# Minibinder edits against a papain-like cysteine peptidase

The target is a papain-like cysteine peptidase.

Target sequence: MNSSYERFESLGDNCEFSFFLRDQGIDNGSLFKWTLIKNYNSLLNLVKNDFKNLYQLENLEPSWSDMVLDKENDICFHTEMFSDQVNGEWTWRYSSDKNKEIHNNETQKINYLIEKIRKSIVNEEKIFVVKRNDNTIDTEVLELSEYLSTIGACKILYVKSSNTDSQLGNIEKHSDNLYVSYITRFADYSTADNYSKEGWELIINNALEVM

Starting binder sequence: MGIKSFNEQDIQSIRNAVKANAKEQGKDLSEEEIDKLVEEFKEFILENGPDLTSEEELEELIEKSKKFLKEHLGPPPEMIQMGIADLLQRAARR

All structures and binding outcomes described here come from computation rather than measurement.

## Met82Phe

Met82, in the binder's fourth helix, rests against target Leu36 and Tyr189. With phenylalanine there, predicted binding is about the same, and the starting design remains the running best. The ring keeps both partners and reaches target Lys38 and Arg132, while binder Lys70 loses its salt bridge to target Glu89. The extra bulk seems tolerated without net benefit.

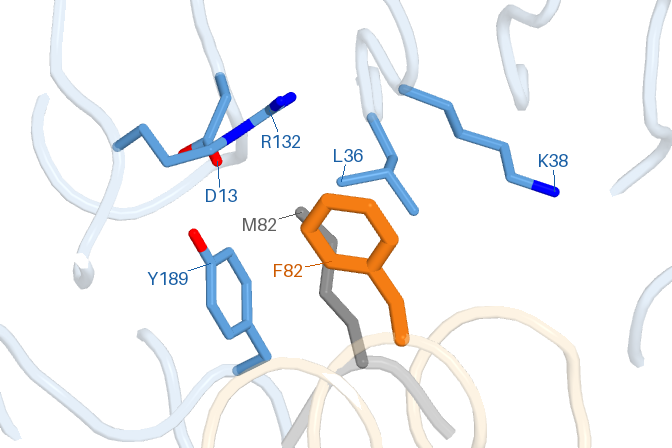
Met82Phe, with the old side chain gray, the new one orange, and target residues including Leu36, Lys38, Arg132 and Tyr189 blue. In every panel, a dashed line is a polar contact in that particular model; some don't hold up in repeat predictions, and the text doesn't count them.

## Ser13Glu + Ile80Leu + Gln89His

Binder Ser13, in the first helix, hydrogen-bonds to target Asp188; Ile80 and Gln89, in the fourth, graze target Ser190 and Asp134 respectively. This variant is much less likely to bind, by the model, and no reliable binding arrangement emerges. Repulsion between the new glutamate and Asp188 is plausible, though the edits cannot be separated.

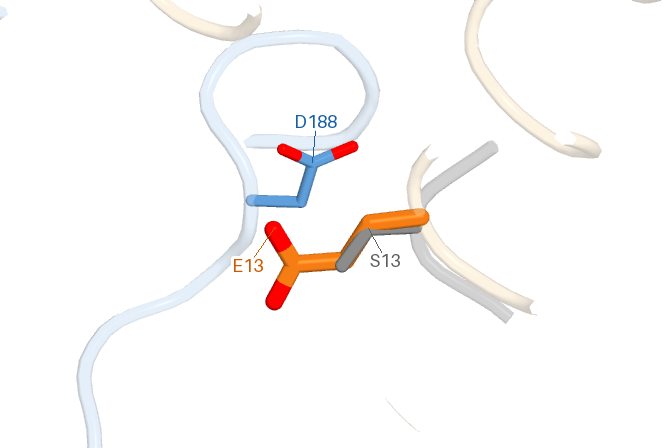
Ser13Glu beside target Asp188.

## Asn16Phe + Glu24Asp + Gly74Glu

In the binder's first helix, Asn16 hydrogen-bonds to target Asp188 and touches Thr191, while Glu24 lies against target Trp64. Binder loop residue Gly74 skims target Gln85. Replacing all three gives a far poorer predicted binder that cannot be placed with confidence. Phenylalanine cannot make asparagine's side-chain hydrogen bond, which may contribute.

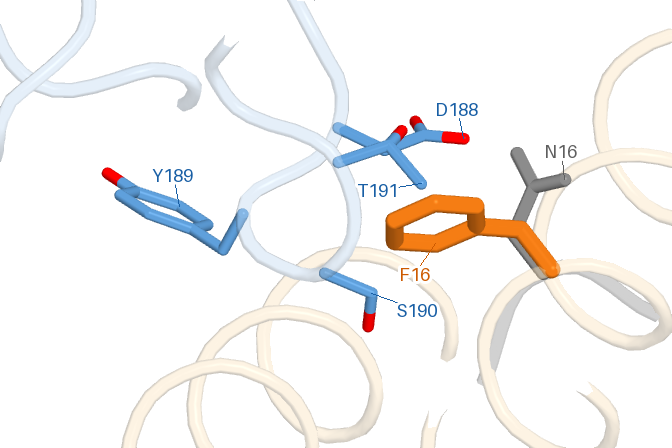
Asn16Phe, overlaid on the earlier design's pose, with target Asp188, Tyr189, Ser190 and Thr191.

## Ile80Met

Binder Ile80 makes only glancing contact with target Ser190. The modelled interaction gets weaker with methionine. The new side chain finds no stable partner, and binder Asn16 leaves target Thr191. The more rigid, branched isoleucine may help seat the binder against this target loop.

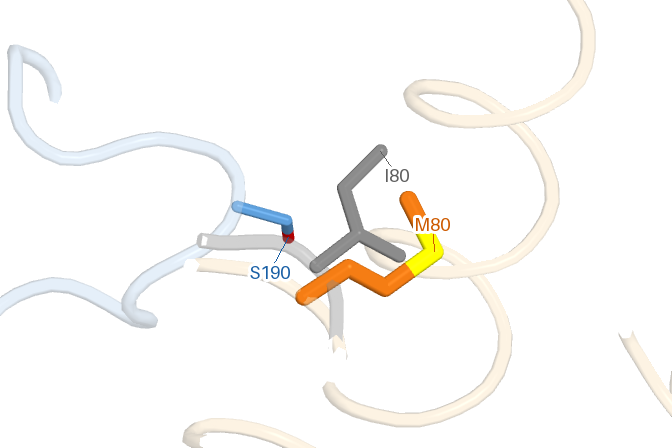
Ile80Met near target Ser190.

## Gln25Tyr

Gln25, in the binder's first helix, hydrogen-bonds to target Gln85. Tyrosine leaves the modelled interaction essentially unchanged. Its ring lies against target Trp64 and Trp90, and the salt bridge from binder Lys70 disappears. Aromatic packing may roughly repay the lost polar contacts.

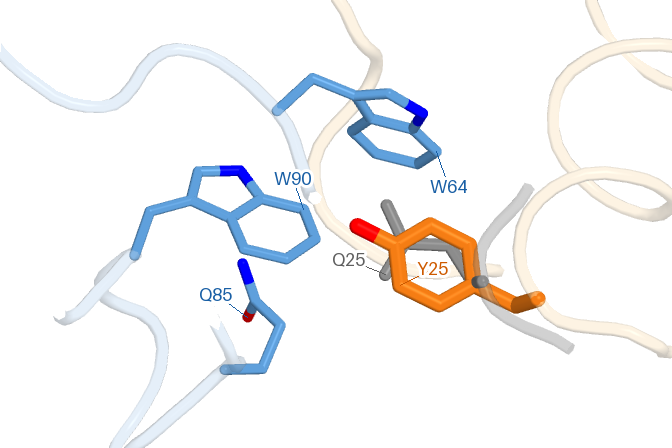
Gln25Tyr with target Trp64, Gln85 and Trp90.

## Pro75Asn

Binder loop residue Pro75 sits against target Gln85 and Gly88. The asparagine variant is about equally likely to bind, by the model, and is not kept. Its backbone hydrogen-bonds to Gln85, and it also bonds to the backbone of Gly88, apparently an even trade for proline's packing.

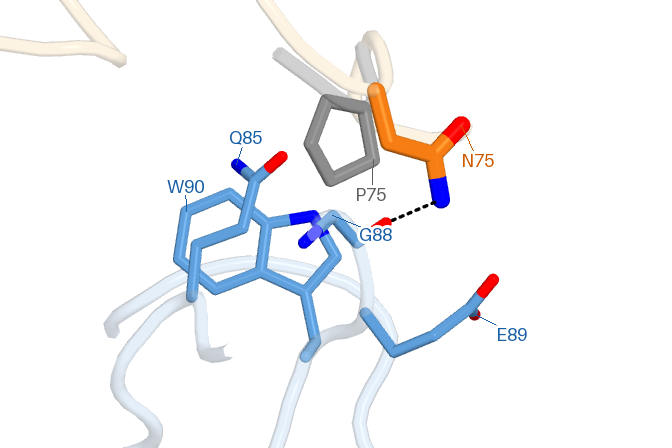
Pro75Asn with target Gln85, Gly88, Glu89 and Trp90.

## Met79Leu

From the binder's fourth helix, Met79 brushes target Cys15, Leu36, Tyr189 and Ser190. Leucine makes a poorer predicted binder. It settles against Leu36 alone, suggesting that a hydrophobic contact on just one side of this site is not enough.

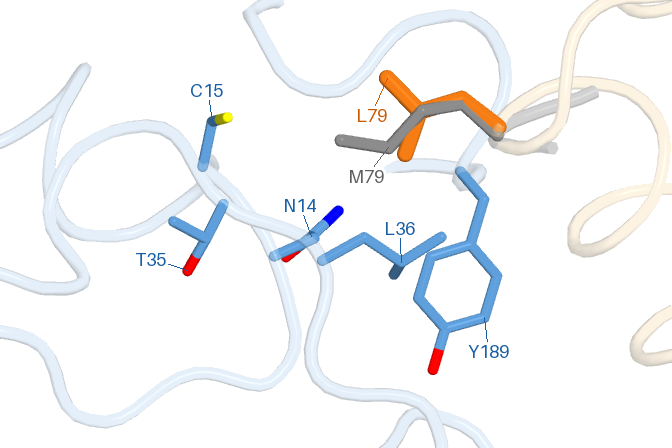
Met79Leu with target residues including Cys15, Leu36 and Tyr189.

## Ala17Ile + Ala20Ser + Gln25Asn

Along the binder's first helix, Ala17 and Ala20 lightly touch target Ser190, and Gln25 bonds to target Gln85. The modelled interaction gets stronger, and this variant becomes the running best. Ile17 still only grazes Ser190 and Asn25 keeps the Gln85 bond, but Ser20 adds a hydrogen bond to the Ser190 backbone. That bond is a plausible contributor, although no variant isolates its addition.

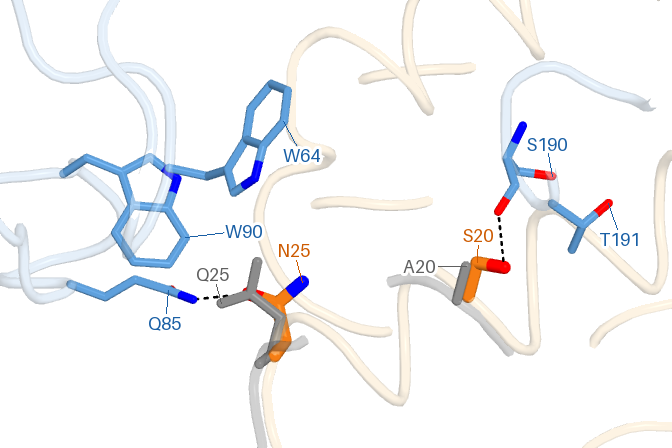
Gln25Asn and Ala20Ser with target residues including Gln85 and Ser190.

## Asp86Asn

Asp86, in the binder's fourth helix, contacts target Tyr189 and lies near the similarly charged target Asp134. With neutral asparagine, the design is much less likely to bind, by the model. The Tyr189 contact persists, but binder Asn25 loses its hydrogen bond and binder Lys70 its salt bridge. The local contacts do not explain why removing an apparent repulsion costs so much.

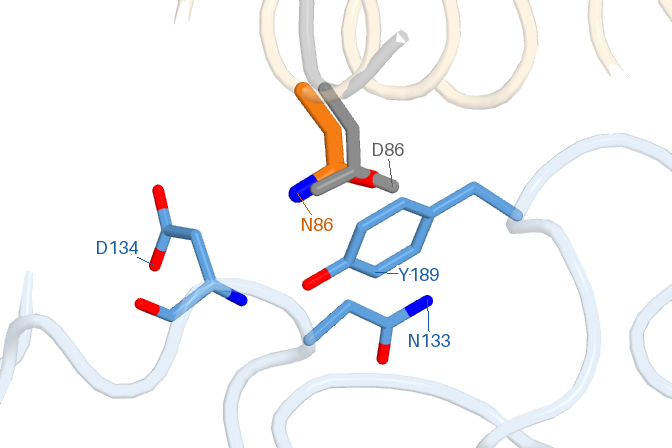
Asp86Asn with target Asn133, Asp134 and Tyr189.

## Met79His

In the running best, binder Met79 leans on target Trp64. Histidine yields a far better predicted binder and is carried forward. Its ring contacts both target Leu36 and Ser190, and binder Pro75 gains contact with Trp64, although binder Asn25 and Lys70 lose their polar links. A flat, partly polar ring may span this mixed surface in a way that neither leucine nor methionine does.

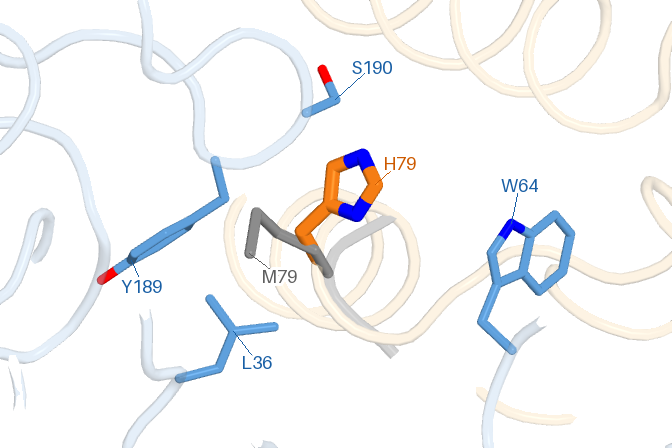
Met79His with target Leu36, Trp64, Tyr189 and Ser190.

## Pro76Lys

Pro76, in the loop before the binder's fourth helix, just reaches target Trp64. With lysine, the modelled interaction gets much weaker. Contact with Trp64 stays marginal, while binder His79 loses target Leu36. Proline's rigidity may matter for positioning the residues that follow it.

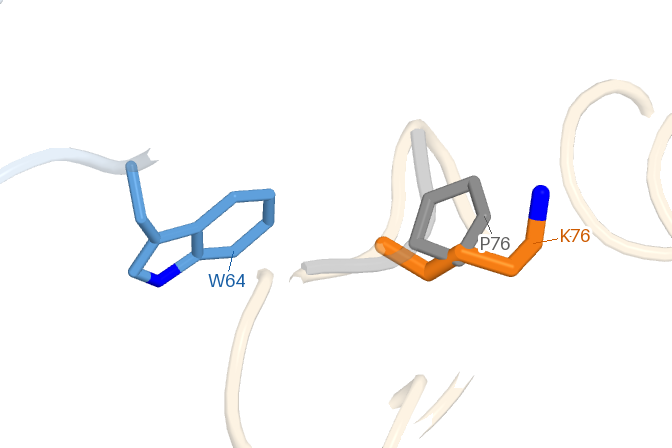
Pro76Lys near target Trp64.

## Asn25Asp + Pro77Asp + Ile80Leu

Binder Asn25 and loop residue Pro77 both contact target Trp64, and binder Ile80 now rests on target Ser190. The combination is less likely to bind, by the model. Asp77 and Leu80 retain their partners, but Asp25 has no lasting contact and binder His79 leaves Ser190. New contacts from binder Pro75 and Glu78 apparently fail to compensate; no single edit can be blamed.

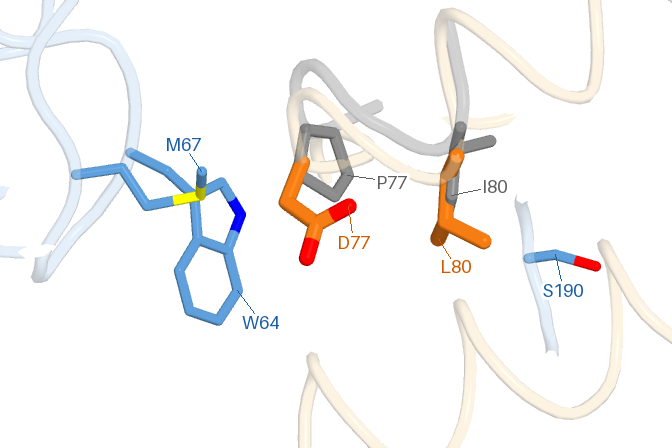
Pro77Asp and Ile80Leu with target Trp64, Met67 and Ser190.

## Ser20Trp

Binder Ser20 hydrogen-bonds to the backbone of target Ser190. Substituting tryptophan weakens the modelled interaction. The indole lies on target Thr191 without that bond, and binder Pro75 loses target Trp64, even as binder Asn25 and Lys70 recover their polar links. A small hydroxyl probably suits this stretch of backbone better than a bulky ring.

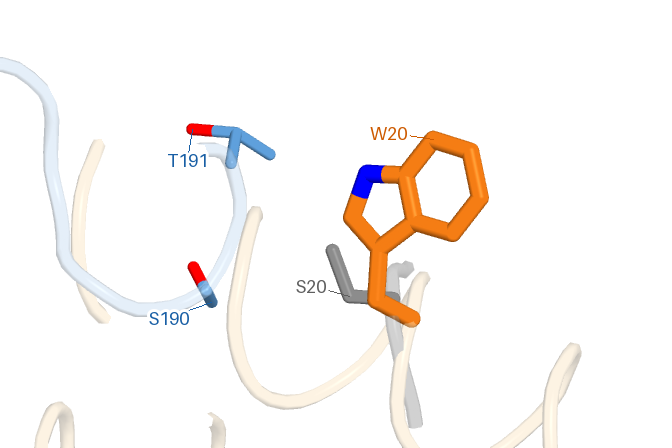
Ser20Trp with target Ser190 and Thr191.

## Glu24Tyr + Pro77Ile + Gly83Phe

Binder Glu24 and Pro77 both touch target Trp64, Glu24 also through a hydrogen bond. Gly83, in the binder's fourth helix, skims target Tyr189. The result is a much poorer predicted binder with no dependable placement. Three larger side chains may crowd the interface, but their separate effects are unknown.

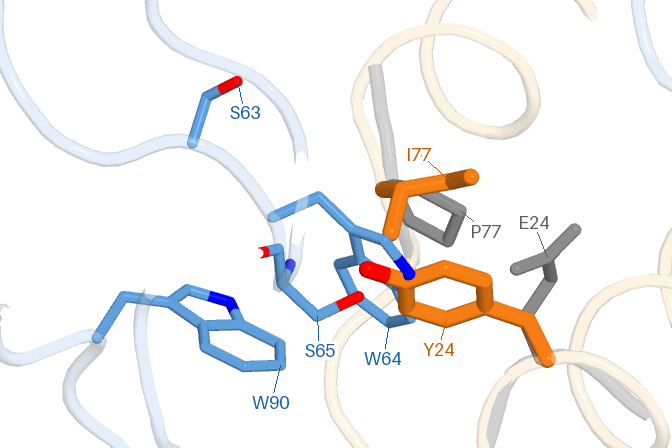
Glu24Tyr and Pro77Ile, overlaid on the earlier design's pose, with target Ser63, Trp64, Ser65 and Trp90.

## Ile17Asn + Ser20Thr + Glu24Phe

Binder Ile17 grazes target Ser190, whose backbone bonds to binder Ser20, while binder Glu24 bonds to target Trp64. By the model, this variant is far less likely to bind. Thr20 preserves the backbone bond and Asn17 stays peripheral, but Phe24 touches Trp64 without a hydrogen bond. Binder Pro75 and His79 also lose target Trp64 and Leu36 respectively, suggesting a wider shift in fit.

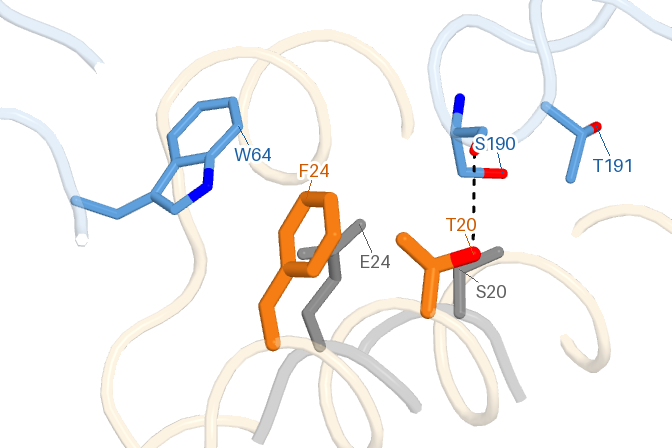
Ser20Thr and Glu24Phe with target Trp64, Ser190 and Thr191.

## Glu78Pro

Glu78, at the start of the binder's fourth helix, forms a salt bridge with target Lys38 and touches target Ser63 and Cys76. Proline strengthens the modelled interaction and joins the running best. It gives up the salt bridge, keeps the other contacts, and adds target Trp64 and Met67. Its compact ring likely suits this largely nonpolar patch, and proline is readily accommodated where a helix begins.

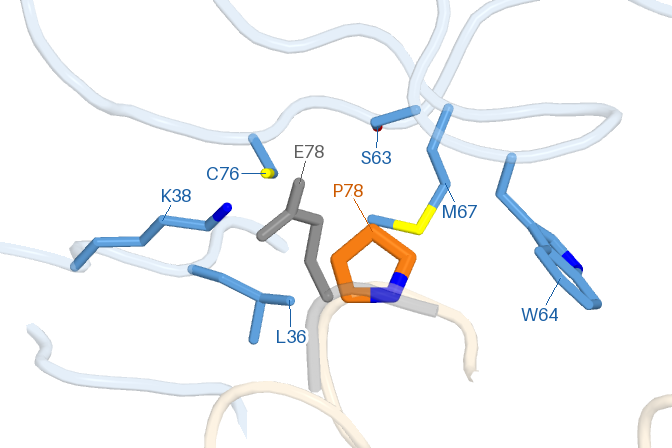
Glu78Pro with target residues including Lys38, Ser63, Trp64, Met67 and Cys76.

## Ser20Leu + Asn25Asp + Pro76Gln

Binder Ser20 holds the backbone of target Ser190, while binder Asn25 and Pro76 only brush target Trp64. Together the edits make a poorer predicted binder. Leu20 touches Ser190 without a hydrogen bond, and Asp25 and Gln76 remain marginal. Binder Asn16, His79 and Ile80 each lose a contact, so both helices may sit less snugly.

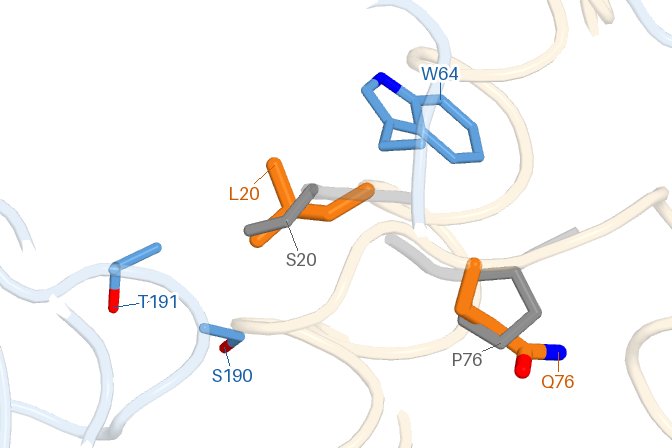
Ser20Leu and Pro76Gln with target Trp64, Ser190 and Thr191.

## Ile80Glu

Binder Ile80 lies against target Ser190. The modelled interaction becomes far weaker with glutamate. Glu80 still meets Ser190, but binder His79 parts from target Leu36. As with methionine, a flexible side chain may support its neighbours poorly, and partly burying a charge could add to the cost.

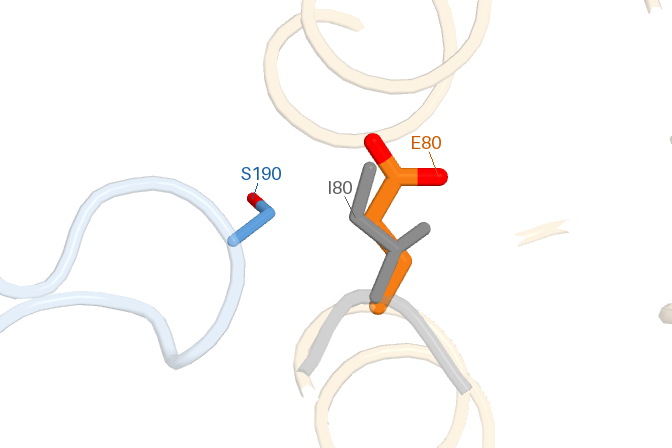
Ile80Glu beside target Ser190.

## The final design and what the predictions favor

The overall best carries Ala17Ile + Ala20Ser + Gln25Asn + Glu78Pro + Met79His. It is a far better predicted binder than the start, with a confidently modelled interface.

Final binder sequence: MGIKSFNEQDIQSIRNIVKSNAKENGKDLSEEEIDKLVEEFKEFILENGPDLTSEEELEELIEKSKKFLKEHLGPPPPHIQMGIADLLQRAARR

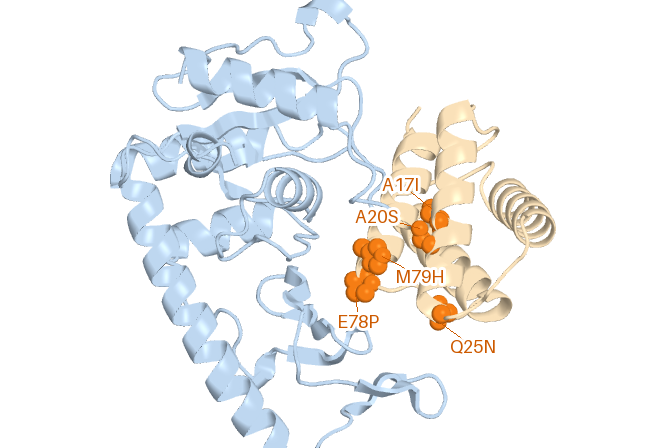
The final complex, with the target pale blue, the binder pale orange, and side chains that differ from the start as orange spheres.

The predictions favor small polar side chains on the binder's first helix: Ser13 and Asn16 bonding to target Asp188, and Ser20 to the backbone of target Ser190. Around target Trp64, they favor the binder's proline run at 75–78, although position 75 tolerates asparagine in the starting design. Along the fourth helix, they favor His79 spanning target Leu36 and Ser190, branched Ile80 beside it, and methionine or phenylalanine at 82 against target Leu36 and Tyr189. Binder Asp86 is preferred to asparagine despite the nearby negative charge.

On the binder, the predictions argue against tryptophan at 20, lysine at 76, leucine at 79, and methionine or glutamate at 80. Combined edits also cast doubt on an acid at 13 and on aromatic rings at 16, 24 and 83.